A glutamate on a surface loop brings its negative charge to the site where an antibody Fv meets our target, a 4Fe-4S Mo/W bis-MGD-type domain-containing protein from the Terrabacteria group.

Target: MKKFTCIVCPVSCNLSVEEKDGEITVSGNQCKRGLNFGINEYSHPVRILTTTLKTVNGSIRRVPVISTGEVPKDKLKAIVKELYKVSVPCPIKRGDVIVKNINNTGVDIIATRTIS

Starting antibody: VH: QVQLQESGPGLVKPSETLSLTCTVSGFSVSDGFWHWVRQAPGKGLEWLGVIILLDIPFYNTPFTSRLTISVDTSKNQFSLKLSSVTAADTAVYYCARGYGSAMDHWGQGTLVTVSS VL: EIVLTQSPDFQSVTPKEKVTITCRASQSVYGYLHWYQQKPDQSPKLLIKHVSTLMSGIPSRFSGSGSGTDFTLTINSLEAEDAATYYCQQSAGILRTFGQGTKLEIK

Every structure and effect on binding here is a model's plausible estimate, and none has been measured. Heavy- and light-chain residues carry H: and L:, target residues have no prefix, and numbering is sequential along each chain. Each candidate is built on and compared with the baseline, the best design so far.

What does H:F33W do in CDR-H1, where H:Phe33 rests against Ile48 and Thr68? The mutation is predicted to be beneficial and enters the baseline. Tryptophan keeps both partners, and its broader ring probably covers their nonpolar surfaces more fully.

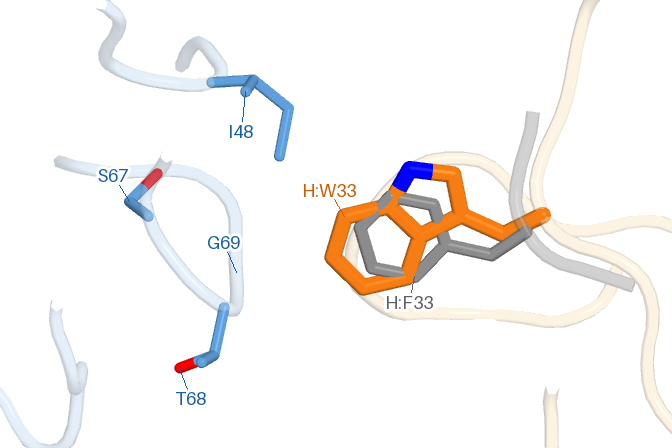
H:F33W beside Ile48 and Thr68, with the old side chain gray, the new one orange and target residues blue. These views use one predicted model apiece and draw its polar contacts as dashes; the text counts only contacts that most of the models share.

How does H:I56L fare in CDR-H2, where H:Ile56 touches Arg94 and Gly95? It is predicted to be neutral, so the baseline stands. Leucine, similarly sized and hydrophobic, meets the same residues, although H:Leu53 loses its packing against Ile66, as does H:Asp55 against Arg94.

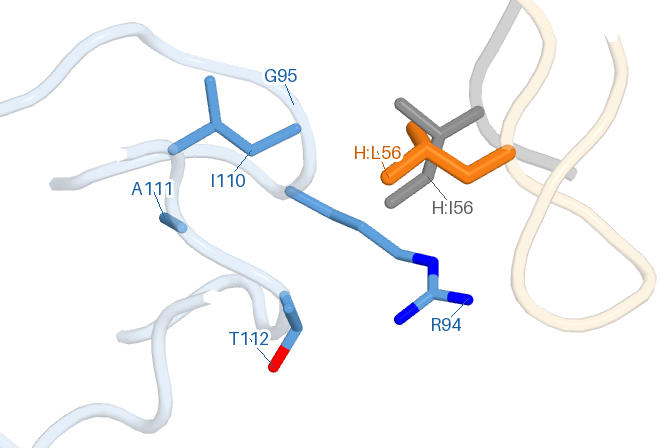
H:I56L near Arg94, Gly95 and Ile110.

H:Asp31 in CDR-H1 forms a salt bridge with Arg33, so what follows from H:D31G? This candidate is less likely to bind, by the model, and is dropped. Glycine makes no lasting contact, and the missing charge pair is the likely cost.

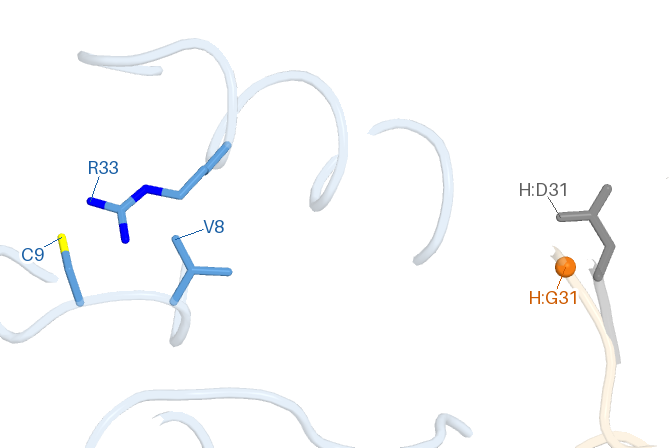
H:D31G with Val8, Cys9 and Arg33.

What happens with H:G100D in CDR-H3, where H:Gly100 only grazes Ile48, Thr68, Gly69 and Glu70? A large predicted loss rules it out. The model cannot place the antibody reliably, but a plausible cause is that aspartate crowds a tight spot and brings negative charge toward Glu70.

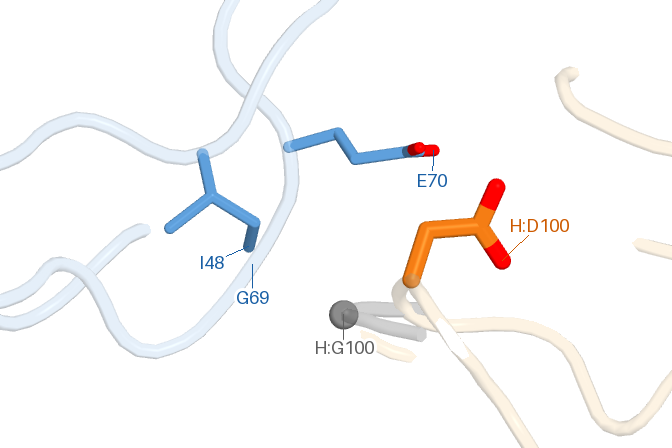
H:G100D laid onto the baseline's pose, near Ile48, Gly69 and Glu70.

What comes of H:F58T, which replaces a CDR-H2 ring lying against Ile110? It is predicted to be deleterious, and H:Phe58 stays. Threonine has no stable partner, presumably being too short to reach that hydrophobic side chain.

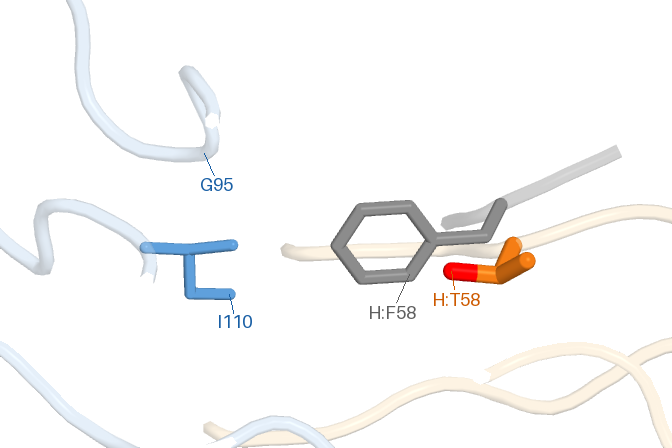
H:F58T next to Gly95 and Ile110.

In CDR-H2, H:Asp55 both leans on Arg94 and pairs with its charge; how does H:D55Q compare? The result is a predicted loss, so aspartate remains. Glutamine only brushes Arg94, and the backbone hydrogen bond from H:Leu53 to that arginine disappears. New packing of H:Ile52 on Ile66 and H:Ile56 on Thr112 apparently cannot replace these polar interactions.

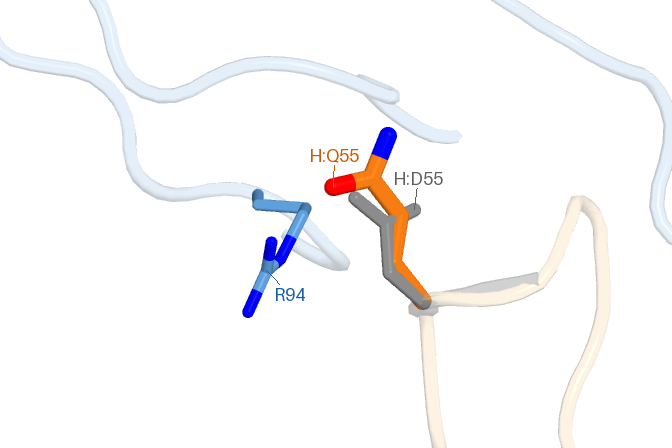
H:D55Q beside Arg94.

What if H:G100N, at the glycine near Glu70, is combined with L:Y30T, at a CDR-L1 tyrosine that hydrogen-bonds to Asn101 and covers Asn104, Thr105 and Gly106? By the model, this candidate is far less likely to bind, and it is discarded. No trustworthy pose emerges. Crowding by asparagine or loss of the ring could be responsible, and the pair does not separate them.

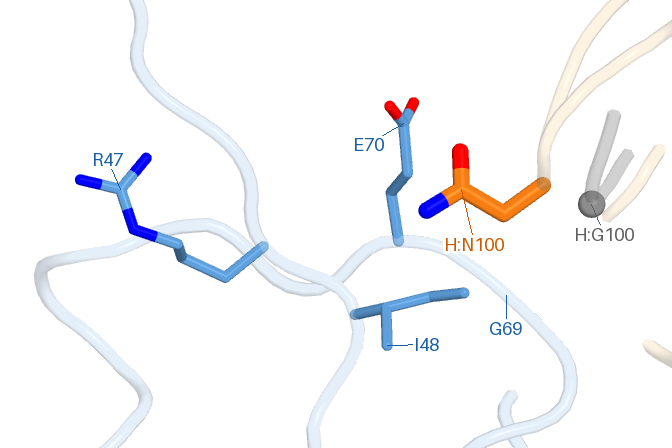
H:G100N among Arg47, Ile48, Gly69 and Glu70.

How does H:I56L, at the contact with Arg94 and Gly95, fare alongside L:A92S, at a CDR-L3 alanine that scarcely reaches Gly106? Together they give a predicted gain, and both join the baseline. H:Leu56 keeps its partners, while L:Ser92 hydrogen-bonds to the Gly106 backbone. L:Tyr30 adds packing against Asn101, and H:Asp55 loses packing against Arg94. Since H:I56L alone is predicted to be neutral, the serine hydroxyl probably supplies the benefit.

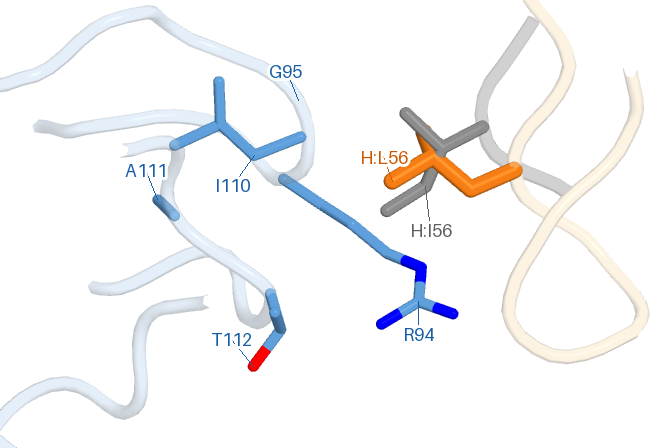
H:I56L, one of the paired mutations, near Arg94 and Gly95.

With H:Gly100 now joined to Glu70 by a backbone-to-backbone hydrogen bond, what does H:G100D do? It is predicted to be strongly deleterious, and glycine stays. Aspartate presses against Glu70, suggesting repulsion between the carboxylates, and H:Leu56 loses touch with Gly95.

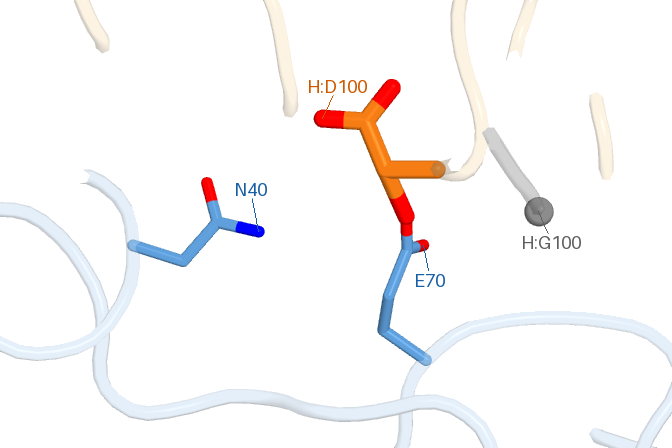
H:G100D with Asn40 and Glu70.

L:Tyr32 in CDR-L1 hydrogen-bonds to the Glu70 backbone and lies against Gly106 and Val107; what is the effect of L:Y32N? The model finds this candidate more likely to bind, making it the baseline. Asparagine bonds to the Thr105 backbone. H:Gly100 gives up its bond to the Glu70 backbone, but H:Ser101 gains one, and Thr68 gains hydrogen bonds with L:Gly93 and L:Arg96. The smaller side chain may let neighboring loops settle into a better polar fit.

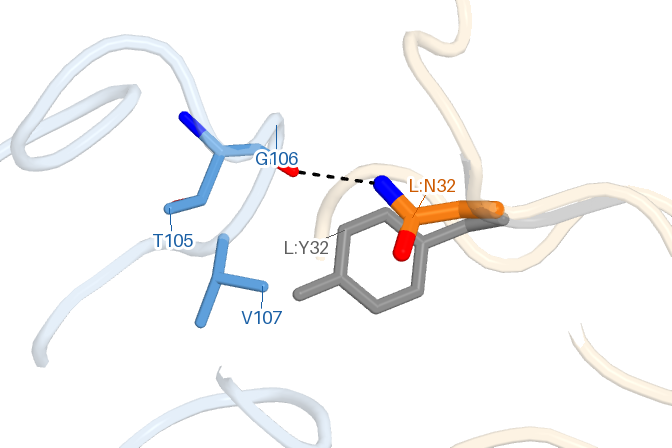
L:Y32N beside Thr105, Gly106 and Val107.

Does H:G26Y matter, at a CDR-H1 glycine with no regular target contact? It is predicted to be neutral and is not kept. Tyrosine finds no partner either, and H:Tyr99 loses its packing against Ile48 without evident cost.

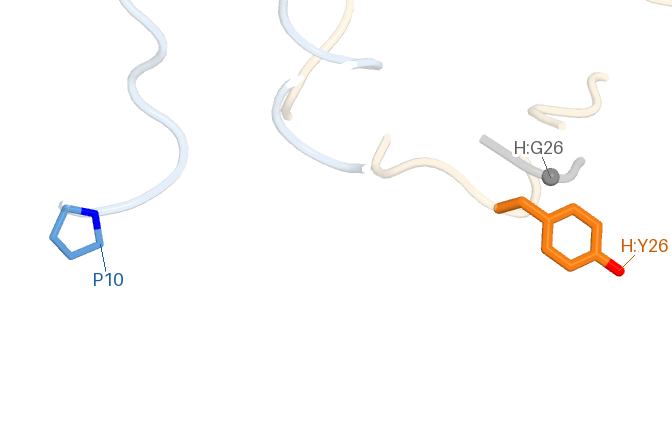
H:G26Y with Pro10.

What about L:H50F in CDR-L2, where L:His50 sits against Glu70? Predicted binding is essentially unchanged, so histidine stays. Phenylalanine touches Glu70 and also Val46, suggesting that either ring can fill this space.

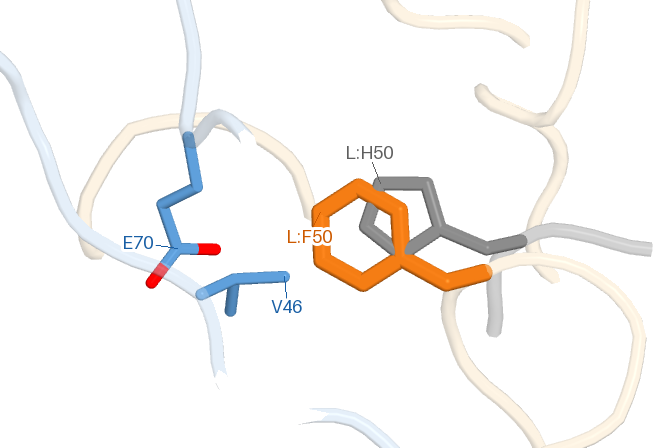
L:H50F near Val46 and Glu70.

How does H:G100E play out, at the glycine skimming Ile48, Thr68, Gly69 and Glu70? It brings a predicted loss and is set aside. The new glutamate lies against Glu70, which gains a backbone hydrogen bond from H:Ser101 but loses its salt bridge with framework residue L:Lys49. Like charges again seem responsible, with the longer side chain perhaps easier to accommodate than aspartate.

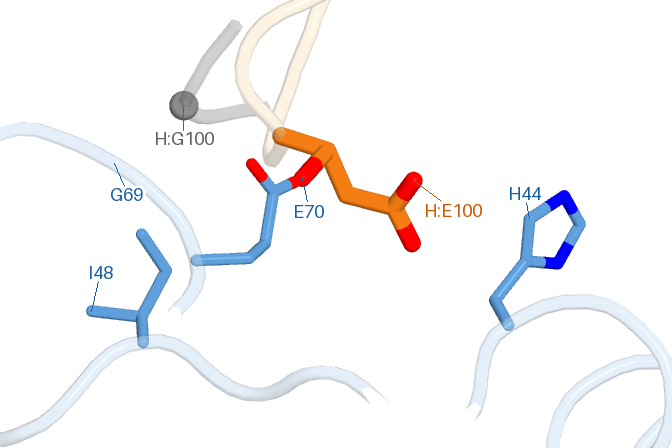
H:G100E among His44, Ile48, Gly69 and Glu70.

What does L:S56I change in CDR-L2, where L:Ser56 has no lasting partner? The model sees neither gain nor loss, and the baseline holds. Isoleucine appears too distant to engage the target.

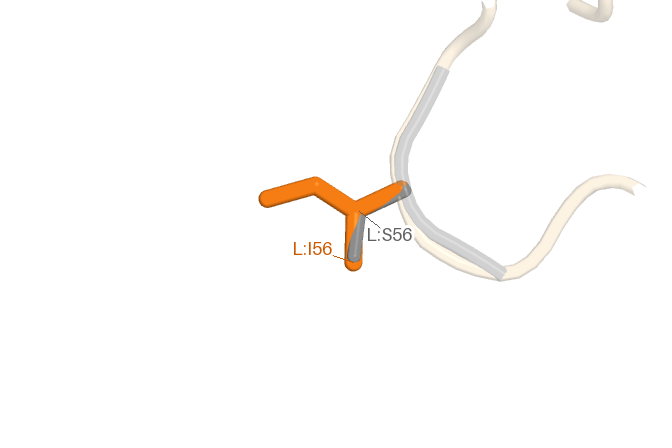
L:S56I, with no target residue close enough to draw.

What results from H:G26W, which puts the largest side chain on that unengaged CDR-H1 glycine? The candidate is about as likely to bind, by the model, and is left behind. Like tyrosine, tryptophan forms no stable contact, so the position probably lies outside the working interface.

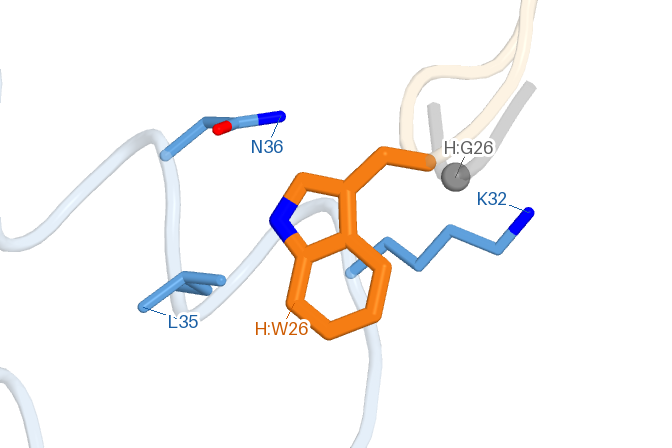
H:G26W with Lys32, Leu35 and Asn36.

H:Arg97, at the base of CDR-H3, makes no consistent contact; how does H:R97Y fare? The prediction is neutral, and arginine remains. Tyrosine does not engage the target, though the pose shifts and L:Thr53 gains a hydrogen bond to His44. The contacts do not explain why this makes no difference.

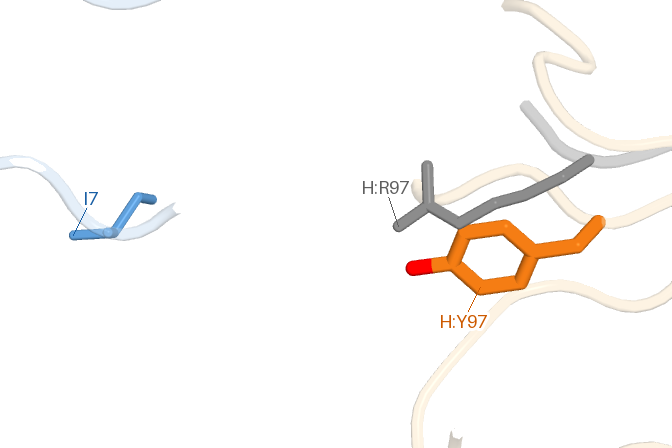
H:R97Y with Ile7.

What is the effect of adding charge with H:F27D, at a CDR-H1 phenylalanine lacking a steady target partner? Predicted binding holds level, and the mutation is not adopted. Aspartate also goes unpartnered, which may explain the tolerance.

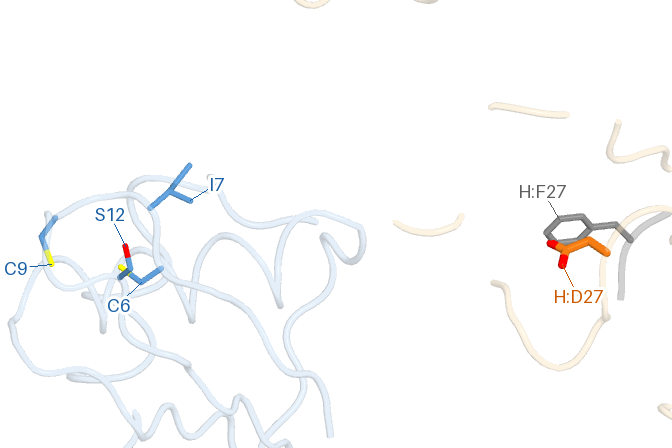
H:F27D near Cys6, Ile7, Cys9 and Ser12.

What if H:F27V, at that same unengaged position, accompanies L:G93T, at a CDR-L3 glycine whose backbone hydrogen-bonds to Thr68 and Gly106? The pair is predicted to be deleterious and is dropped. Neither new residue holds a contact, although L:Asn32 gains a bond to the Gly106 backbone. The lost glycine bonds point to threonine distorting the loop, but neither mutation is tested alone.

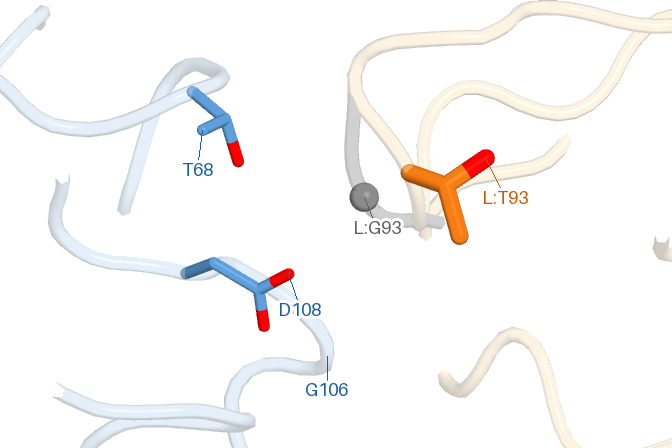
L:G93T near Thr68, Gly106 and Asp108.

The best design carries H:F33W, H:I56L, L:Y32N and L:A92S. Its interface is confidently predicted, and by the model it is far more likely to bind than the starting antibody.

Final antibody: VH: QVQLQESGPGLVKPSETLSLTCTVSGFSVSDGWWHWVRQAPGKGLEWLGVIILLDLPFYNTPFTSRLTISVDTSKNQFSLKLSSVTAADTAVYYCARGYGSAMDHWGQGTLVTVSS VL: EIVLTQSPDFQSVTPKEKVTITCRASQSVYGNLHWYQQKPDQSPKLLIKHVSTLMSGIPSRFSGSGSGTDFTLTINSLEAEDAATYYCQQSSGILRTFGQGTKLEIK

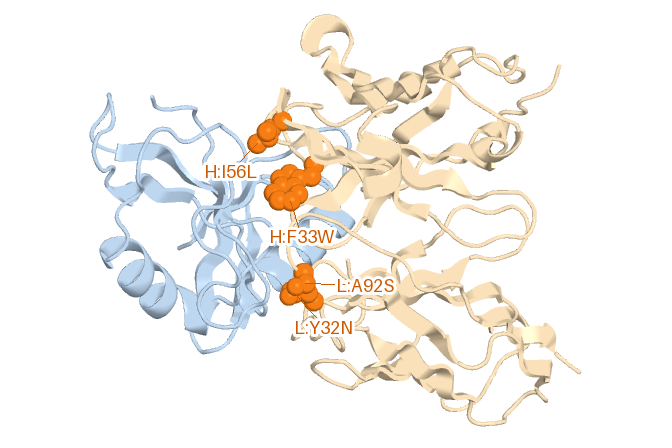
The final complex, with the target pale blue, the antibody pale orange and side chains that differ from the start as orange spheres.

Against this target, the predictions favor hydrophobic cover from the heavy chain: a broad aromatic at H:33 over Ile48 and Thr68, a ring at H:58 against Ile110, and leucine or isoleucine at H:56. They also favor aspartates at H:55 and H:31, which can pair with Arg94 and Arg33, although the latter bridge is not among the final contacts.

From the light chain, they favor small residues that hydrogen-bond to exposed backbone at Thr105 and Gly106, namely L:Asn32, L:Ser92 and L:Gly93, with L:Tyr30 covering the same loop. Glu70 is best met by a positive charge and a hydroxyl, here L:Lys49 and H:Ser101.

Above all, the predictions argue for keeping H:Gly100 and avoiding acidic side chains beside Glu70. Mutations at positions without target contacts, such as H:26, H:27, H:97 and L:56, offer no predicted gain.